Q: The target is the transcriptional regulator HosA from Alphaproteobacteria.

Target sequence: MRNLLVLRDIHQKGRVMKAHGMVGHMIRRLNQLSTQVFFRHMQEAGLDLTSVQFAAMDAILENPGIDQAGVAGLIGYDRATIGGVIDRLVQKGLVARQVSKRDRRAREVALTPEGEALFQRMLPIVAGLQAEIVGRLTPEEQAIFFKLARKAIGEDRDEPRPE

Starting minibinder: MSLKNRVYTQEELKKEFEKIEKLYEAGESEKAQKVYNFALLQFYNRIKKGEDEEKVLLEMFIYAEKYKKLQ

A model of the two together, with the target as the first chain:
């Protein structure tokens, strides 16, 4: 009563065997590594900021007049997540929020002077840590990794996006 | 106002690495790290200014590996 298809899936080691070959799992593990490297460098610099908070501040500084929805779209997070990130940045005195004069539903955001000063202090630190995230790869492998990642997310104009 | 997005030449980046080497040899590793961090930021400024991203990133990763080998 056996056939080869029935026997393929149940020999597991560590109860996550089926996730090991899945790209979604590998992406989660790479994100863990990125988060750990970022956090360690922030701690060493005496800074209390996350990589998502940094990305939000970058988007705000580079796009005068941006609202919260625009920030969410630019850095690739849902609006609820970014709303909480911006709430925290406002609470820290790094971002100021105001209602747009053109559209009372829009919540324009800007860095405060303190937020801009902190962002400028973080820039070289964040730049310096990037190569460490995938530092087990050779420089050539890191460049290929980056190129393939951009292709996979549709930021390479030579490759159509699946969706 | 943000600090200038100054674009460094290849010659300037090479000079910065020589400074990193000298600081590291002098036991000034914290100062060497700050110089390195700023040098690495200049690669991103080159991309922002419109240089080819793929080429600049490879150069940046090579620069980073040289720094790693000093440690």
């Amino acid at each position: 009563m056996r056939n080869l298809l029935v026997l393929r899936d149940i020999h597991q080691k560590g109860r996550v065997m089926k996730a090991h070959g899945m790209v979604g799992h590998m992406i989660r593990r790479l994100n863990q590594l990125s988060t750990q490297v970022f956090f360690r460098h922030m701690q060493e610099a005496g800074l209390d900021l996350t990589s998502v908070q940094f990305a939000a501040m970058d988007a705000i500084l580079e796009n005068p007049g941006i609202d919260q929805a625009g920030v969410a779209g630019l850095i690739g997070y849902d609006r609820a997540t970014i709303g909480g990130v911006i709430d925290r940045l406002v609470q820290k005195g790094l971002v100021a929020r105001q209602v747009s004069k053109r559209d009372r539903r829009a919540r324009e955001v800007a860095l405060t002077p303190e937020g801009e000063a902190l962002f400028q202090r973080m820039l070289p630190i964040v730049a310096g840590l990037q190569a460490e995230i995938v530092g087990r790869l050779t420089p050539e492998e890191q460049a290929i990794f980056f190129k393939l990642a951009r292709k996979a997310i549709g930021e390479d104009r030579d490759e159509p996006r699946p969706e | 106002m943000s600090l200038k997005n100054r674009v460094y030449t290849q010659e300037e980046l090479k000079k910065e690495f020589e400074k990193i080497e000298k600081l590291y040899e002098a036991g000034e590793s914290e100062k060497a790290q700050k110089v390195y961090n700023f040098a690495l930021l200049q690669f991103y400024n080159r991309i922002k200014k419109g240089e080819d991203e793929e080429k600049v990133l490879l150069e940046m990763f090579i620069y980073a590996e040289k720094y790693k080998k000093l440690q």

A: Every structure and every effect on binding discussed here is computed, not measured.

Q: What does S2N+F61Y do in the first round?

A: It is predicted to diminish binding sharply. Binder position 2, in a loop, has no stable target contact as either serine or asparagine. In helix 3, Tyr61 lies against the target's Ala131, Pro139, Gln142 and Ala143, just as Phe61 does, so the contacts alone don't explain the drop.

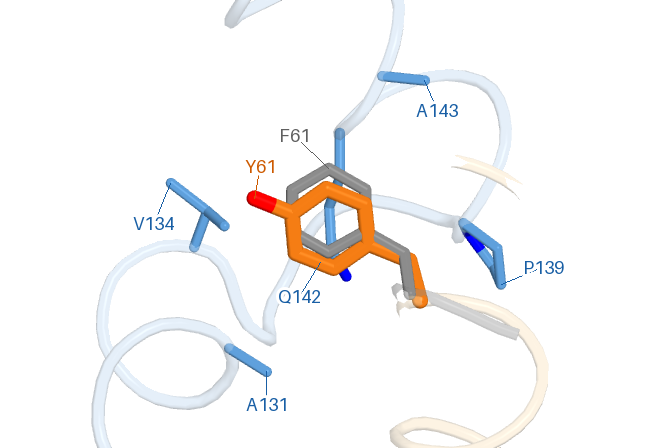
F61Y, with the old side chain gray, the new one orange, and target residues including Ala131, Pro139 and Ala143 blue. These views use one predicted model apiece and draw its polar contacts as dashes; only those that persist from model to model count as bonds in the text.

Q: What about F61L on the starting design?

A: Predicted affinity decreases steeply. Phe61 rests in a largely nonpolar patch, whereas the leucine variant cannot be placed reliably on the target. A smaller, branched side chain may be a poor stand-in for the flat ring.

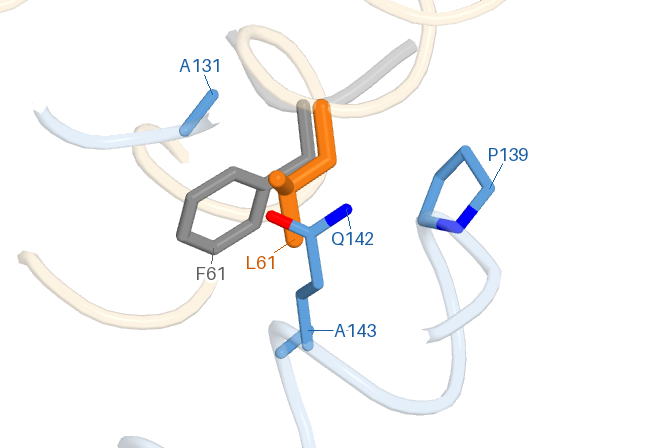
F61L laid onto the earlier pose, near target Ala131, Pro139, Gln142 and Ala143.

Q: And L3A?

A: The prediction is essentially unchanged. Neither leucine nor alanine at this binder loop position holds on to the target, and the starting design stays.

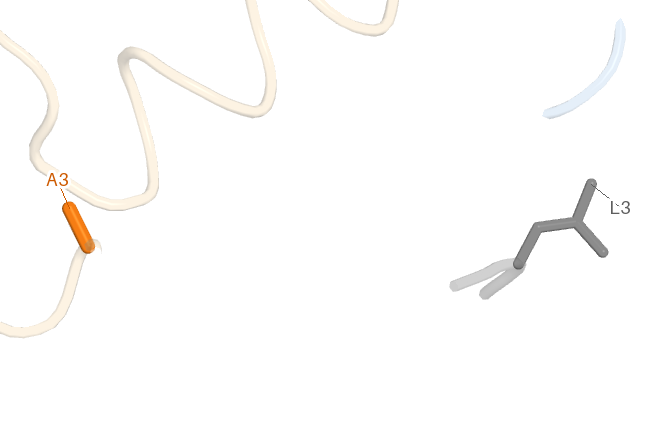
L3A, with the old binder laid onto the new pose and no target residue near enough to draw.

Q: How does F61Y fare alone?

A: It comes out far behind in the prediction, so it is enough to cause a drop like that in the first round. The ring keeps the same target neighbours. Tyrosine adds only a hydroxyl, which may crowd the patch or be costly to shield from water.

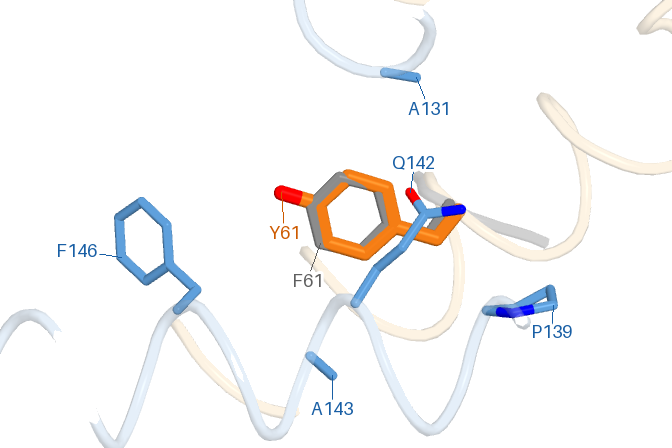
F61Y among target Ala131, Pro139, Gln142, Ala143 and Phe146.

Q: What happens with L40Y?

A: The modelled interaction gets much weaker. Leu40, in binder helix 2, sits against target Ala127 and Gly128. Tyrosine also reaches Ala131, but binder Phe61 loses that residue, and binder Leu58 loses target Ala143. The bulky ring probably keeps helix 3 from settling closely.

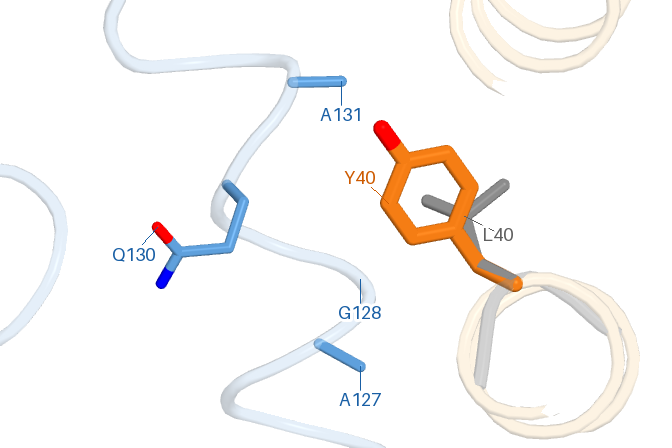
L40Y beside target Ala127, Gly128, Gln130 and Ala131.

Q: And Y24I+L40I+I62K?

A: This is predicted to boost binding, and it becomes the best design so far. Binder position 24, in helix 1, has no lasting target contact before or after. Ile40 covers target Ala127 and Gly128 as leucine does, and Lys62, in helix 3, inherits the contact with target Pro139. These unchanged partners don't explain the gain, and no single substitution can take the credit.

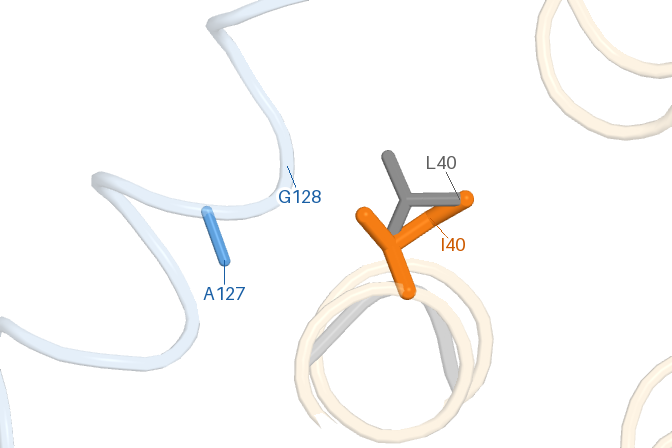
L40I next to target Ala127 and Gly128.

Q: With those carried forward, what does F61H+A64I do?

A: Predicted affinity decreases greatly, and no dependable bound arrangement emerges. Histidine puts a smaller, more polar ring in place of binder Phe61, while isoleucine adds bulk where Ala64, also in helix 3, only grazes target Ala131. Either could be responsible.

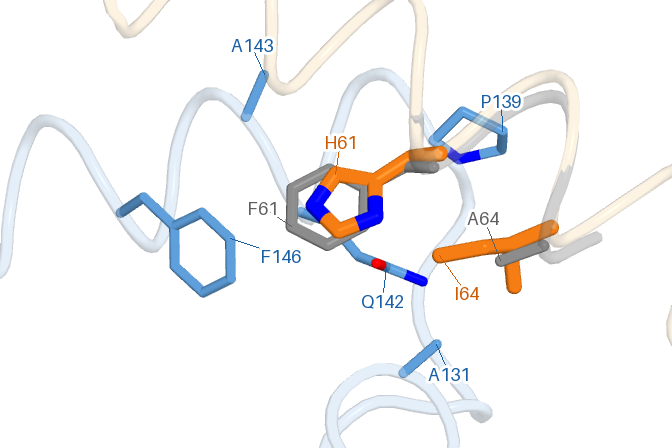
F61H+A64I near target Ala131, Pro139, Gln142, Ala143 and Phe146.

Q: How about Y44K?

A: It falls far behind the best design so far in the prediction. Tyr44, in binder helix 2, leans on target Ala127, but with lysine the binder's placement is uncertain. A flexible, charged chain seems unable to replace the ring's broad surface.

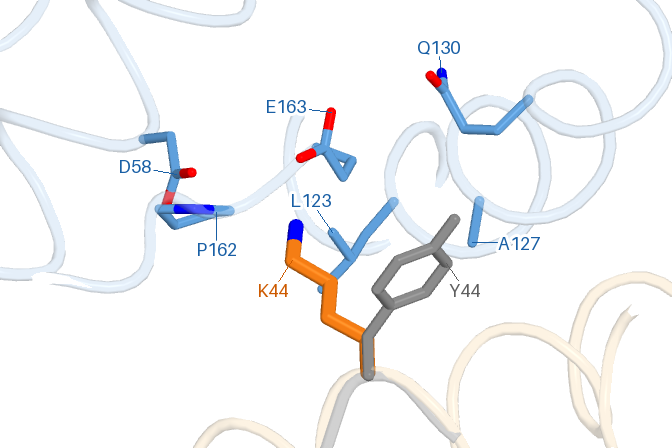
Y44K laid onto the earlier pose, with target residues including Leu123, Ala127 and Gln130.

Q: What comes of E53T+L57Q+F61W?

A: Together they are predicted to diminish binding severely, leaving no trustworthy pose. Beforehand, binder Glu53 forms a salt bridge with target Arg150, and both Glu53 and Leu57 touch target Phe146. This round removes a charge, makes a nonpolar position polar and enlarges the ring at 61, all along helix 3, so the effects can't be separated.

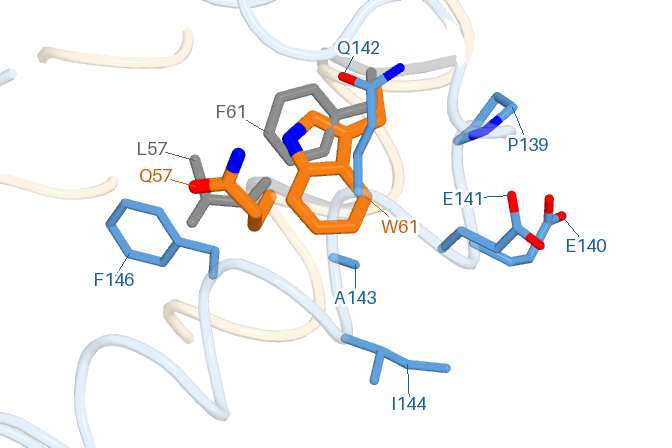
L57Q+F61W laid onto the earlier pose, with target residues including Pro139, Ala143 and Phe146.

Q: And E65Y+K68S+Q71Y?

A: The modelled interaction gets far weaker, and the new contacts can't be assigned. In the best design so far, binder Glu65 rests on target Pro139, and binder Lys68 hydrogen-bonds to the backbone of target Gly135. The terminal Gln71 just brushes the target's Arg40, His41, Gly128 and Glu132. Serine is probably too short to keep the hydrogen bond, though either tyrosine could also contribute.

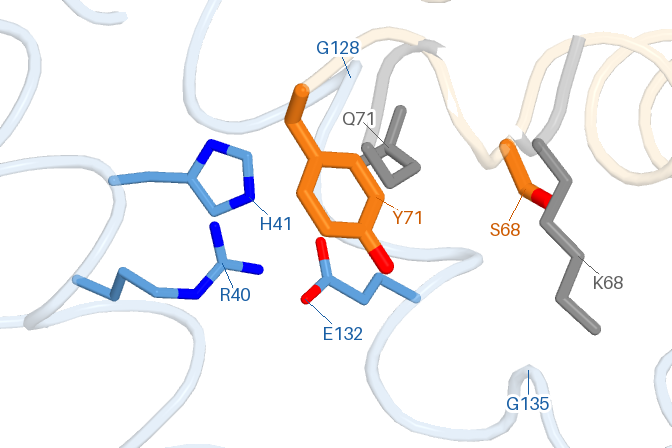
K68S+Q71Y laid onto the earlier pose, near target Arg40, His41, Gly128, Glu132 and Gly135.

Q: What does F38I do?

A: Predicted affinity increases, and the substitution is kept. At this position in binder helix 2, both side chains only skim target Pro124. Elsewhere, binder Lys62 gains a salt bridge with target Glu140, so the benefit may be indirect, through a small adjustment in how the helices sit.

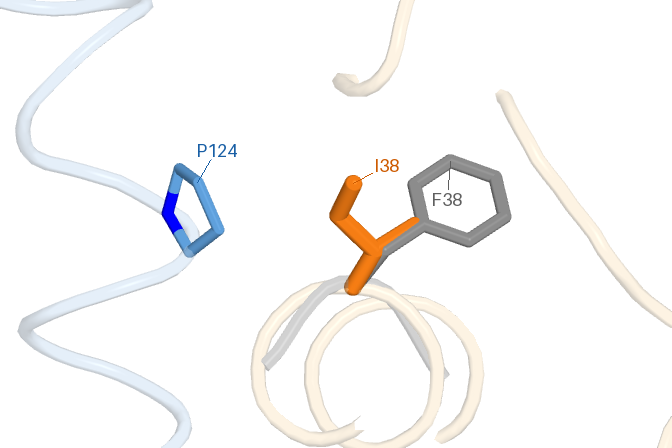
F38I beside target Pro124.

Q: What about E54L?

A: The modelled interaction gets weaker. Glu54, in binder helix 3, lies along target Lys147 and pairs with its charge. Leucine keeps the contact but cannot form the salt bridge, a likely cost. Binder Tyr36 also loses target Gly128, and binder Glu53 packs less closely against target Arg150.

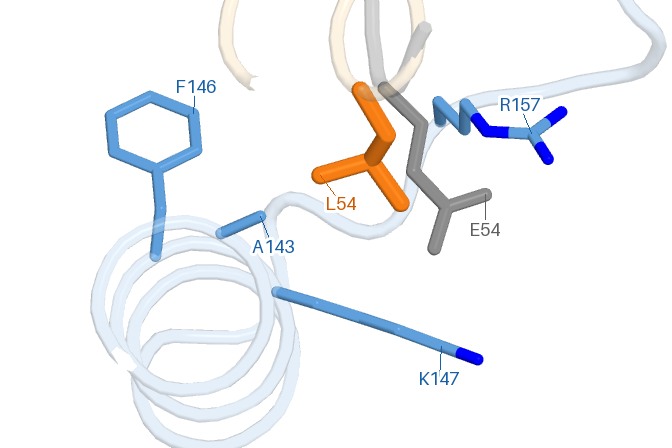
E54L near target Ala143, Phe146, Lys147 and Arg157.

Q: How does a round with N37V+E53D+F61M turn out?

A: It comes out far behind in the prediction, and the binder shifts. Val37, in helix 2, retains asparagine's contact with target Pro124, but the shorter Asp53 loses the salt bridge to target Arg150. Met61 touches target Gln130 and Ala131, leaving Pro139, Gln142 and Ala143. Binder Ile40 moves from target Ala127 and Gly128 to Pro124, binder Tyr36 loses Gly128, and binder Tyr44 picks up target Leu123. Loss of the Phe61 ring may drive the slide, though this round doesn't isolate it.

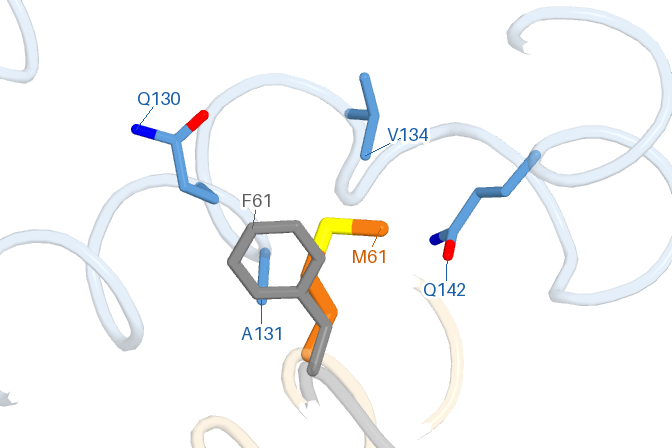
F61M, with the old binder laid onto the new pose, near target Gln130, Ala131, Val134 and Gln142.

Q: And N37H+F61N+K62H?

A: There is a large decrease in predicted affinity, with no convincing placement on the target. Binder Asn37, which meets target Pro124, becomes bulkier, and Phe61 becomes small and polar. Mostly neutral histidine replaces binder Lys62, which touches target Pro139 and pairs with Glu140. Any of these could hurt.

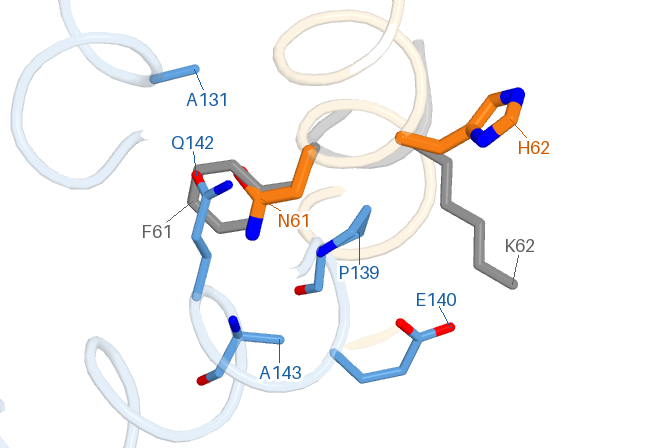
F61N+K62H laid onto the earlier pose, with target residues including Ala131, Pro139 and Glu140.

Q: What is the effect of E53D+E54Y?

A: The pair is predicted to diminish binding. Binder Asp53 keeps the salt bridge with target Arg150 but not glutamate's close packing. Binder Tyr54 spreads over target Ala143, Ile144 and Lys147, giving up the charge pairing with Lys147. The bridge from binder Lys62 to target Glu140 goes too. The added surface apparently doesn't repay these losses.

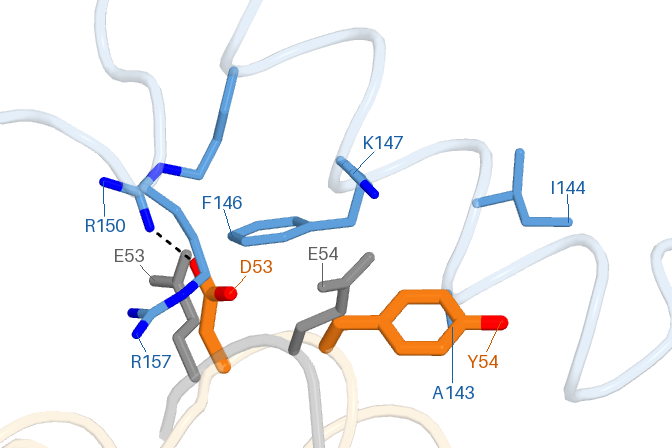
E53D+E54Y with target residues including Ala143, Ile144, Lys147 and Arg150.

Q: What about K4L+I40A?

A: It comes out ahead in the prediction, and both substitutions are kept. In the binder's opening loop, Lys4 forms a salt bridge with target Glu62, whereas Leu4 settles against target Gln120 and Pro124. Binder Ala40 keeps target Ala127 but lets go of Gly128, and binder Ile38 now sits firmly on Pro124. Fuller nonpolar cover around that proline may explain the gain, but neither substitution is tested alone.

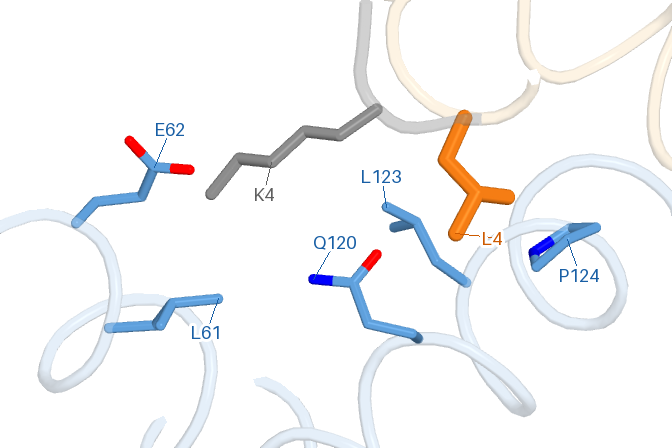
K4L with target residues including Glu62, Gln120 and Pro124.

Q: Which design is best overall?

A: The one carrying K4L+Y24I+F38I+L40A+I62K, whose modelled interaction is far stronger than the starting design's.

Final sequence: MSLLNRVYTQEELKKEFEKIEKLIEAGESEKAQKVYNIAALQFYNRIKKGEDEEKVLLEMFKYAEKYKKLQ

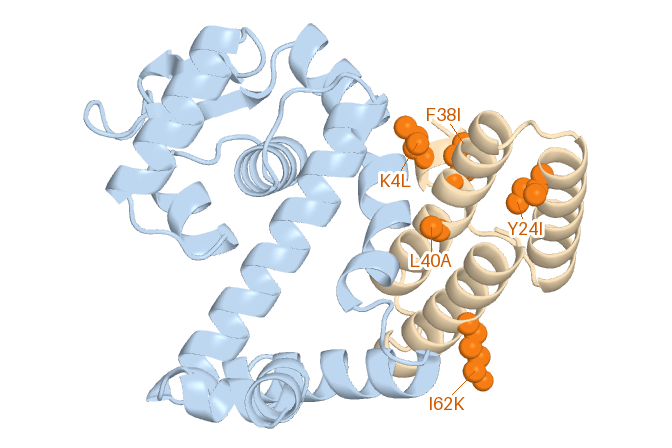
The final complex, with the target pale blue, the binder pale orange and side chains that differ from the start as orange spheres.

Q: So what does this target want from a binder?

A: Most clearly, the predictions favor phenylalanine at binder position 61, against target Ala131, Pro139, Gln142 and Ala143. Tyrosine and leucine each fall far behind, as do combinations containing histidine, tryptophan, methionine or asparagine there.

In binder helix 2, they favor tyrosine over lysine at 44 and an aliphatic side chain at 40, both facing target Ala127. Alanine is enough at 40 in the final design, while tyrosine is one to avoid. Around target Pro124, the favored design gathers nonpolar Leu4, Ile38 and Leu41 alongside Asn37.

Along helix 3, they favor complementary charges, with binder Glu53, Glu54 and Lys62 opposite target Arg150, Lys147 and Glu140, respectively. The evidence is most direct for Glu54, where leucine alone lowers predicted affinity. Binder Leu57 on target Phe146, Glu65 on target Pro139 and Lys68 at the backbone of target Gly135 also look worth keeping, though they are changed only in combinations.